# Tuning a nanobody against a RelE/ParE family toxin

The starting design was a 115-residue nanobody seated against the N-terminal strand and neighbouring helices of a type II toxin-antitoxin system RelE/ParE family toxin from Hyphomicrobiales. Every structure and binding effect described here was computed, not measured.

Target sequence: MIRFAPEAVDDLARVRDFLDVNSPDAAKRAIATLFAALQRLEDFPNLGRPTDDVSIRQIVVPFGSACYVLRYVLGDNGDLLVLRVWHGREART

Starting nanobody: QVQLVESGGGLVQAGGSLRLSCAASGFTIIGVLMYWYRQAPGKEREWVAAILNVDILTEYADSVKGRFTISRDNAKNTVYLQMNSLKPEDTAVYYCYVRGSGDYWGQGTQVTVSA

A model of the two together, with the target as the first chain:
Amino acid sequence: MIRFAPEAVDDLARVRDFLDVNSPDAAKRAIATLFAALQRLEDFPNLGRPTDDVSIRQIVVPFGSACYVLRYVLGDNGDLLVLRVWHGREART
Amino acid sequence: QVQLVESGGGLVQAGGSLRLSCAASGFTIIGVLMYWYRQAPGKEREWVAAILNVDILTEYADSVKGRFTISRDNAKNTVYLQMNSLKPEDTAVYYCYVRGSGDYWGQGTQVTVSA
């Protein structure tokens, strides 16, 4: 199953809220794009590249001229724990 | 152990409404991406809706947008599918689903929509 850390749930809300100010349609498309990326990760859990912490993987999700970064870990049962969802400008680590 | 139990299916006339329930046990639905699928006779199982948290991530297949609403009750550990403006093509067995090491499906609940 895909599980979300509380911070990752808050990150999704920030993605929606940031875009919703100027373009509710863009906010919907961004969430739908992230959802499609999550479906690919369920089918291909190793799709993400390892980070500096070998237990943590990330995938870059293009959206228009920008991107989002999903950081996740793989659980023992093939479960995914989504740790963070960042806009490309926010990803500093 | 993970269990999903669907209920609320039945026979309804076109234009009618039904509310399906999926009671989860063996895990908390909080922070878990939950799904509804359906399978019509002779067809492949198709995705219908998904939910993570209320008002953050709800997604629908194009064929049901505007007619179906997915929701959840964390206290009851239950996911709902409110189906409005039902059409004969909505006739199917509806399954609750969560992906895991062995894919966890409910037994399904039959929805039949008559003309």

Numbering is sequential along each chain, with no antibody scheme applied. The nanobody held the target's N-terminus through backbone hydrogen bonds, from G31 and L33 in CDR1 to target F4 and I2, and from R99 in CDR3 to target M1. Binder L33, Y35, W47, A50, L57 and E59 gathered around target F35 on one helix, while D55 and I56 in CDR2 reached the helix carrying target L12, A13 and R16.

Each design was made from the best one so far, called the baseline, and compared with it. All mutations were in the nanobody.

## CDR1 and CDR2 along the strand and helices

With F27Y/I56V, predicted binding was essentially unchanged. Tyrosine at binder position 27 lay against target M1 as phenylalanine had, while the shorter V56 kept target L12 but lost A13. Binder V98 also left target M1, and S101 lost its backbone hydrogen bond to target N77. These losses apparently cost little, but nothing was gained, so the starting design remained the baseline.

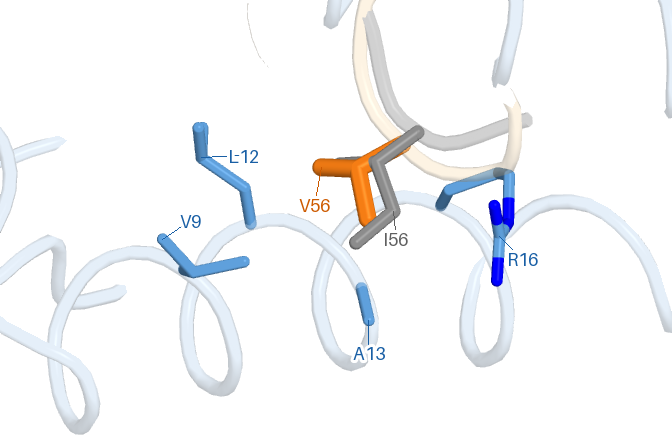
I56V beside target V9, L12, A13 and R16, with the old side chain in gray, the new one in orange and target residues in blue. The close-ups each come from a single predicted structure, whose polar contacts are dashed; the text follows the consensus of the predictions, so the two can differ.

G31M/L52Y sharply reduced predicted binding. Both original residues had engaged target F4, G31 through its backbone and L52 through its side chain. The mutant could not be placed reliably on the target. Two larger residues may have crowded that ring, though neither could be blamed individually.

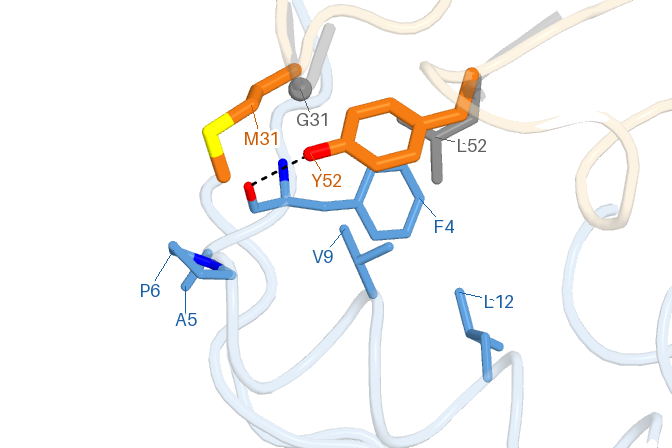
G31M/L52Y with target F4, A5, P6, V9 and L12.

G31A/L33K made the modelled interface deteriorate badly. Binder L33 had paired with the backbone of target I2 while resting its side chain on target I2 and F35. No dependable binding geometry emerged, but burying a lysine charge among those nonpolar groups would be expected to cost a lot. The alanine's share was unknown.

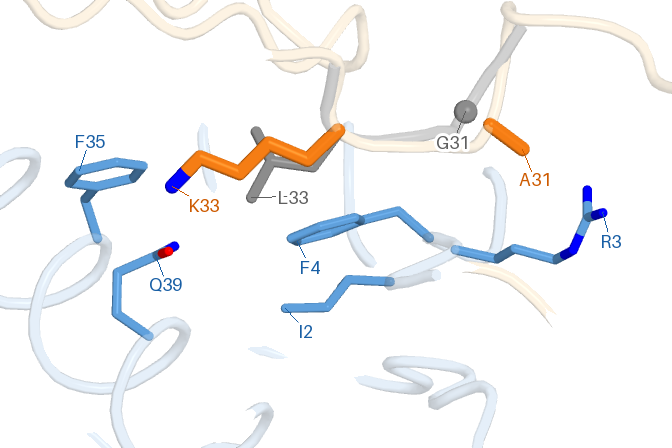
G31A/L33K laid onto the earlier design's pose, near target I2, R3, F4 and F35.

For G31M/L33I, predicted binding fell far below the baseline. Both mutations affected residues that had hydrogen-bonded to the target strand, and the complex became uncertain. Isoleucine is as hydrophobic as leucine but branches closer to the backbone, which may have spoiled the fit. The methionine could equally have been responsible.

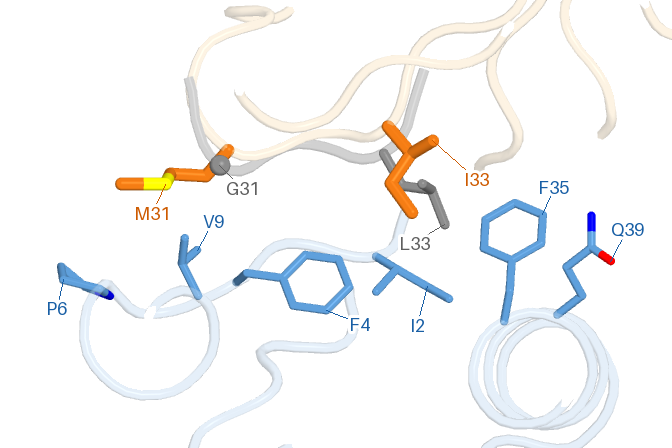
G31M/L33I among target I2, F4, V9 and F35.

In CDR2, I56F/E59K greatly reduced predicted binding. I56 had touched target L12 and A13, and E59 had lain against target A32 and F35. The mutant had no trustworthy placement, leaving it open whether the bulky ring, the charge reversal or both were at fault.

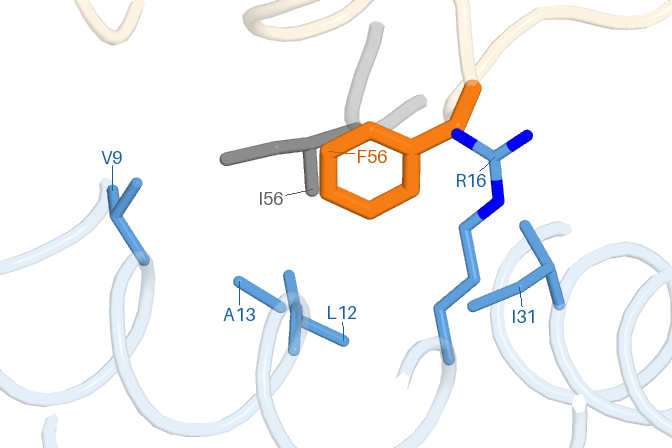
I56F near target L12, A13, R16 and I31.

G31N/I56L improved predicted binding. N31 preserved the backbone bond to target F4 and added packing against target F4 and V9, so this position did not require glycine. L56 retained target L12 and A13 and also reached R16. Each mutation seemed to cover more surface without disturbing the existing fit, although their contributions could not be separated. Both were carried into the new baseline.

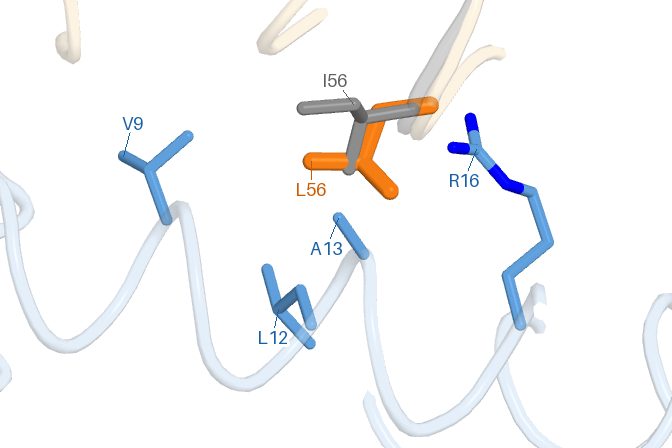
I56L alongside target V9, L12, A13 and R16.

## CDR3 and the helix bearing target F35 and E42

The modelled interface deteriorated severely with L56T/S101Y. Binder L56 had spanned target L12, A13 and R16, and S101 had touched target N77 and bonded to its backbone. The mutant's position was unresolved. A short, polar threonine plausibly covered the helix less well, and tyrosine may have been awkward beside the target loop.

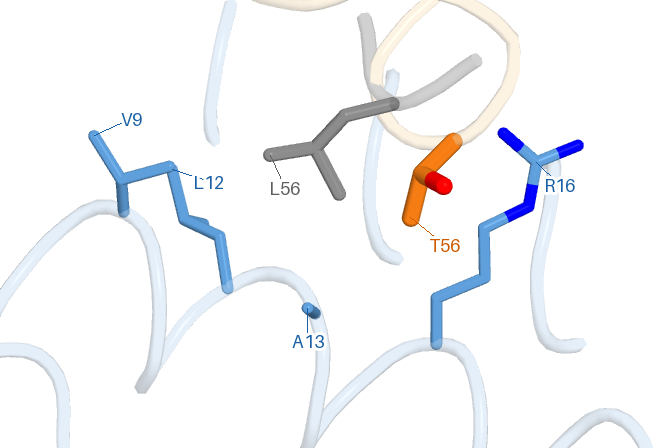
L56T with target V9, L12, A13 and R16.

L33Y/L52V left predicted binding much reduced. These leucines had supplied hydrophobic contacts, L33 to target I2 and F35 and L52 to target F4. Enlarging one while shrinking the other produced no convincing complex, perhaps because it crowded one spot and opened a gap at another.

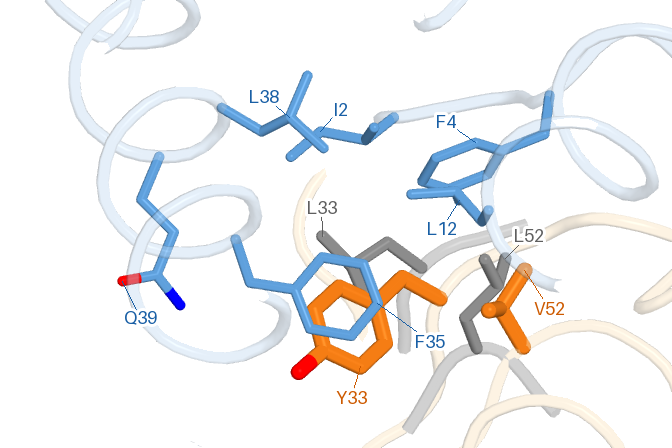
L33Y/L52V amid target I2, F4, F35 and L38.

Y35R/R99K caused a large drop in predicted binding. Binder Y35 had packed against target F35 and Q39 and hydrogen-bonded to Q39 and E42, and arginine traded all of that for a salt bridge to target E42. K99 kept the backbone bond to target M1 and still touched E42, but lost the salt bridge and hydrogen bond that R99 had made there. Binder L56 also slipped off target R16. The new charge pair apparently could not repay the lost packing and hydrogen bonds.

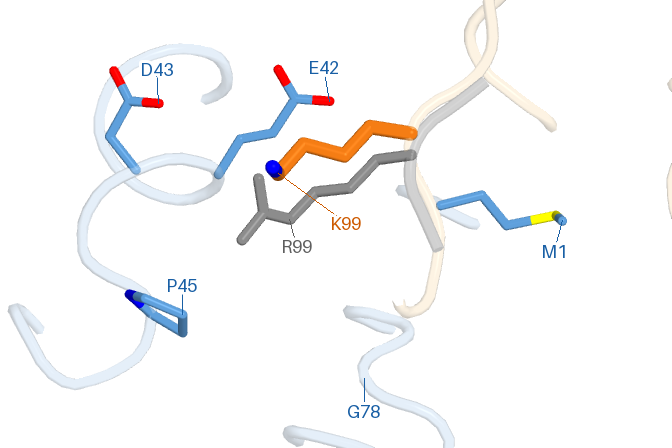
R99K near target M1, E42 and D43.

With L52F/S101Q, the modelled interface deteriorated markedly. F52 actually reached further than leucine, adding target F35 and L38 to F4. However, Q101 touched target N77 without the backbone bond, N31 lost target V9, and Y35 lost its hold on target Q39. The larger ring may have gained its contacts by displacing its neighbours, though the glutamine could also have contributed.

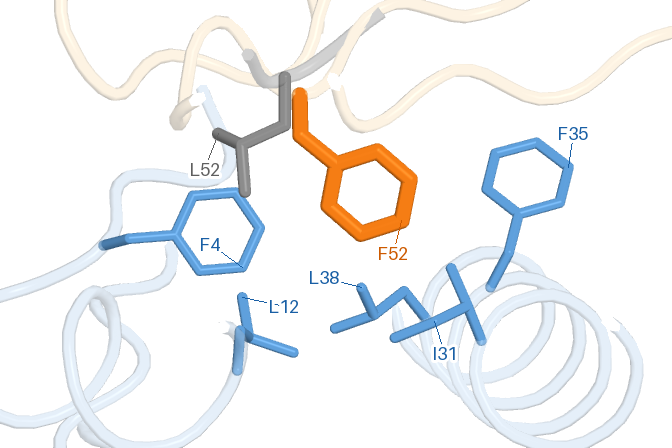
L52F surrounded by target F4, L12, I31, F35 and L38.

## Loop positions beside the contact surface

V54P/D103N raised predicted binding and became the baseline. Neither position made steady contact with the target before or after, so the contacts did not explain the gain. Proline might have stiffened CDR2 in a useful shape, or removing a negative charge from CDR3 might have helped.

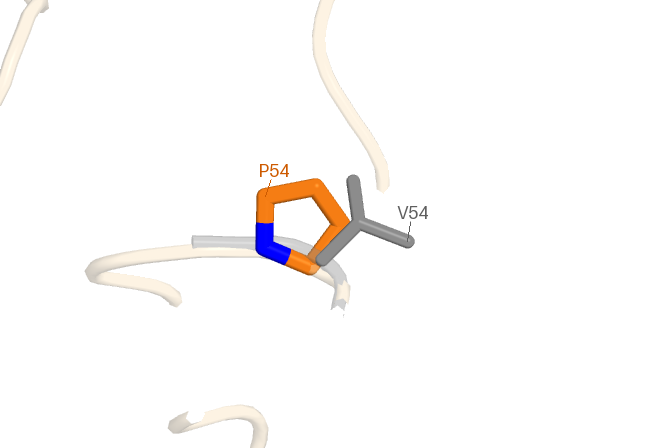
V54P, with no target residue close enough to be drawn.

## The hydrophobic patch and its rim

L33K/E59F strongly reduced predicted binding. In this baseline, binder L33 lay against target I2, F35 and L38, and E59 against target A32 and F35. The mutant found no well-defined seat. Like the earlier design containing L33K, it suggested that a charge suited this patch poorly, although lysine was never tested alone.

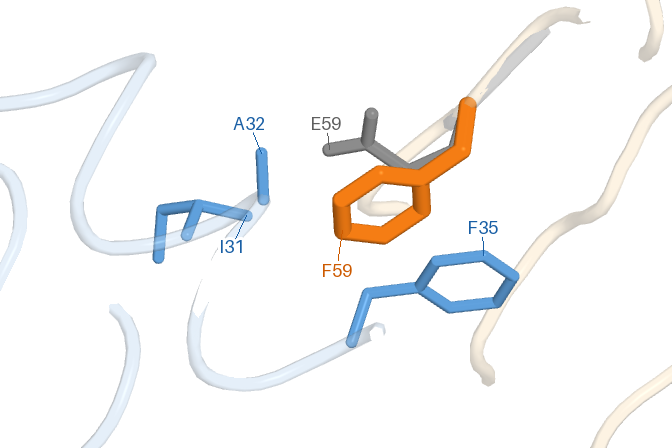
E59F laid onto the earlier design's pose, beside target I31, A32 and F35.

After L56D/L57I, the modelled interface was far poorer. L56 had covered target L12, A13 and R16, while L57 touched target I31. Aspartate might look like a partner for target R16, but no reliable structure supported that pairing. Losing leucine's nonpolar surface was one plausible cost, and the altered branching at binder position 57 was another.

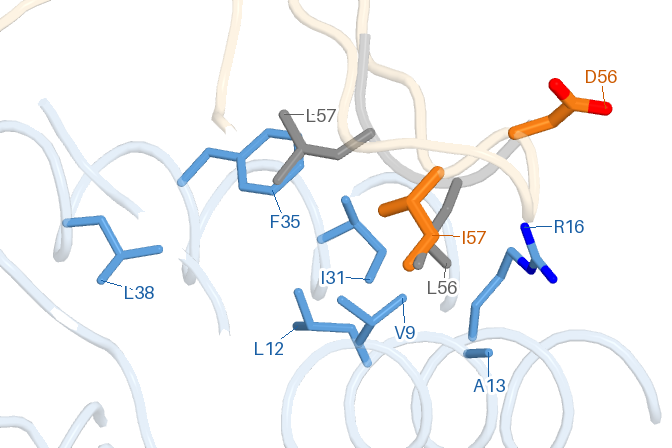
L56D/L57I with target L12, A13, R16, I31 and F35.

Predicted binding dropped steeply for L33Y/E59Y. Both original side chains had touched target F35, and the mutant's orientation could not be established. Both designs containing L33Y had now fared poorly, consistent with limited room at that position, though each carried a second mutation.

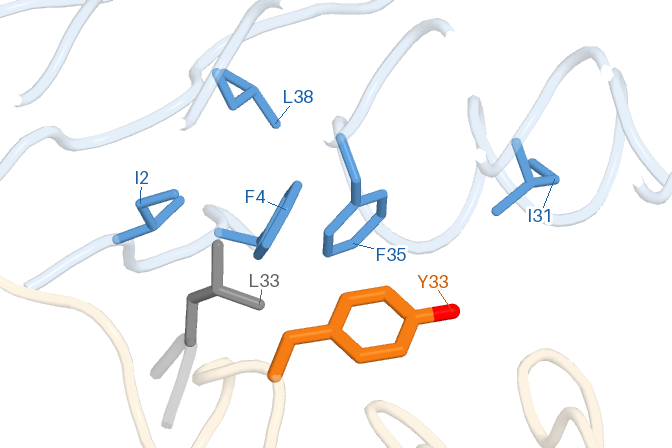
L33Y among target I2, F4, I31, F35 and L38.

V32D/Y35Q brought a major deterioration of the modelled interface. Binder V32 had rested on target M1 and R3, while Y35 packed against target F35, Q39 and E42 and hydrogen-bonded to E42. The new contacts were too uncertain to read. Both replacements could form hydrogen bonds but offered less nonpolar surface, which may have mattered more.

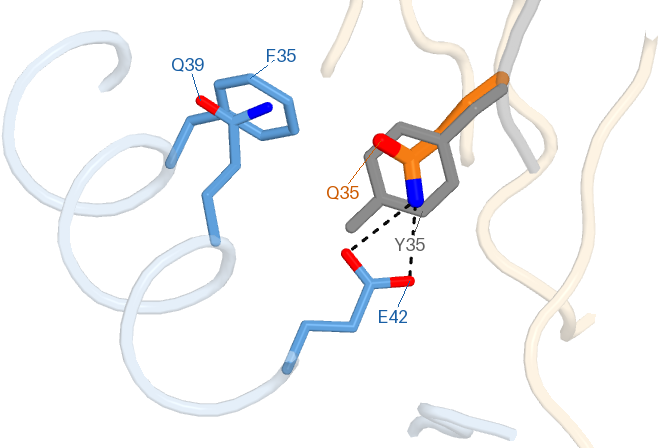
Y35Q facing target F35, Q39 and E42.

With N53I/S101E, the modelled interface improved. N53 had only grazed target V9, whereas isoleucine packed against it, a natural hydrophobic match. S101 had by now been making only glancing contact with target M1 and D79, and E101 settled against target N77. Elsewhere, binder T28 and I30 gained backbone hydrogen bonds to target R3, and L57 gained target L12. Binder N31 gave up target V9, and R99 lost its salt bridge to target E42. The gains apparently outweighed those losses, and both mutations were kept, with neither tested alone.

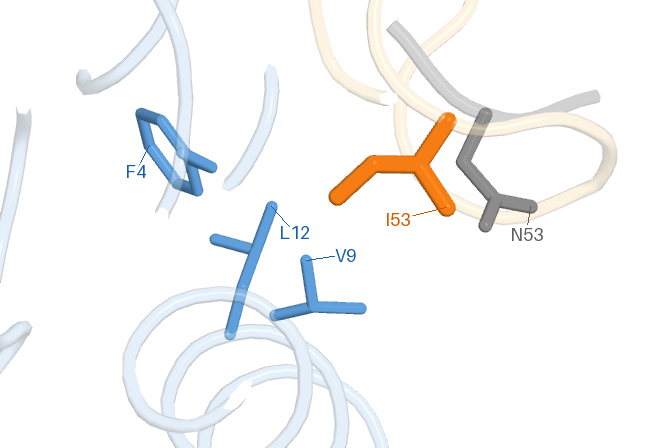
N53I beside target F4, V9 and L12.

V32I/A50D reduced predicted binding by a wide margin. V32 had touched target M1 and R3, and the small A50 had sat against target F35. The mutant gave no credible binding geometry. A carboxylate pressed against that ring seemed the likelier problem, though the extra bulk of isoleucine could not be excluded.

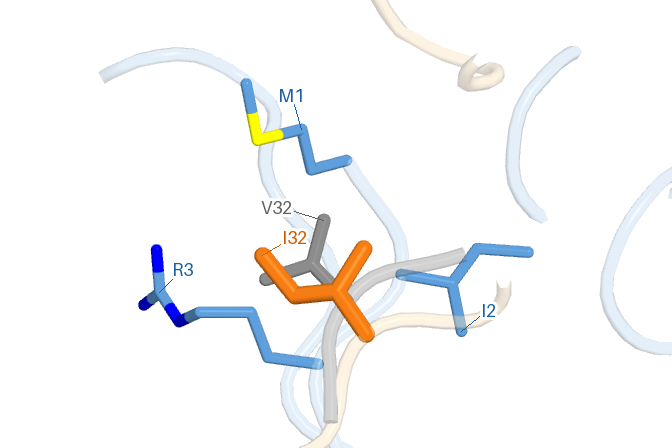
V32I next to target M1, I2 and R3.

## The interface as a whole

The best design overall carried G31N/N53I/V54P/I56L/S101E/D103N. Its predicted binding was greatly improved over the start, and its interface was modelled with confidence.

Final nanobody: QVQLVESGGGLVQAGGSLRLSCAASGFTIINVLMYWYRQAPGKEREWVAAILIPDLLTEYADSVKGRFTISRDNAKNTVYLQMNSLKPEDTAVYYCYVRGEGNYWGQGTQVTVSA

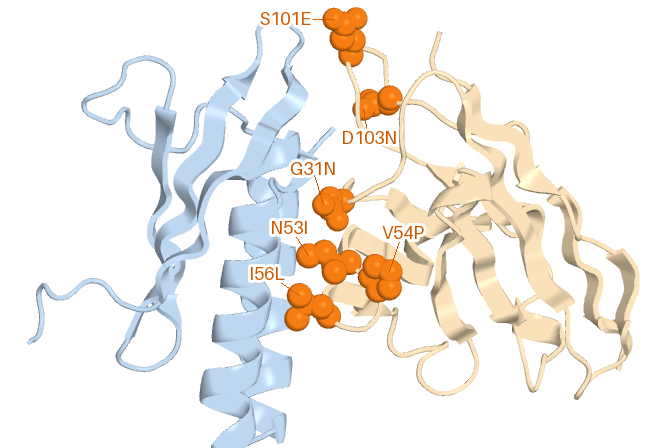
The whole final complex, with the target in pale blue, the binder in pale orange and side chains that differ from the start as orange spheres.

The predictions favored a binder that paired its backbone with the target's N-terminus, through N31, L33 and R99, and enclosed target F35 with closely fitting side chains. That meant leucines at binder positions 33 and 57, a small alanine at 50, aromatic W47 and Y35, and E59 alongside. Nonpolar F27, V32 and V98 covered target M1, and L52 covered target F4. At the acidic edge, binder Y35 hydrogen-bonded to target E42 and R99 formed a salt bridge with target D43.

The predicted gains came around this core, with asparagine at binder position 31, aliphatic residues at 53 and 56 facing the target helix from V9 to R16, glutamate at 101 beside target N77, and the noncontacting P54 and N103. Because mutations came in pairs, these preferences were inferred from combinations. The predictions disfavored designs that put charges at binder positions 32, 33, 50 or 56, introduced aromatic rings at 33, 52, 56 or 59, placed methionine at 31, or gave up the ring of binder Y35.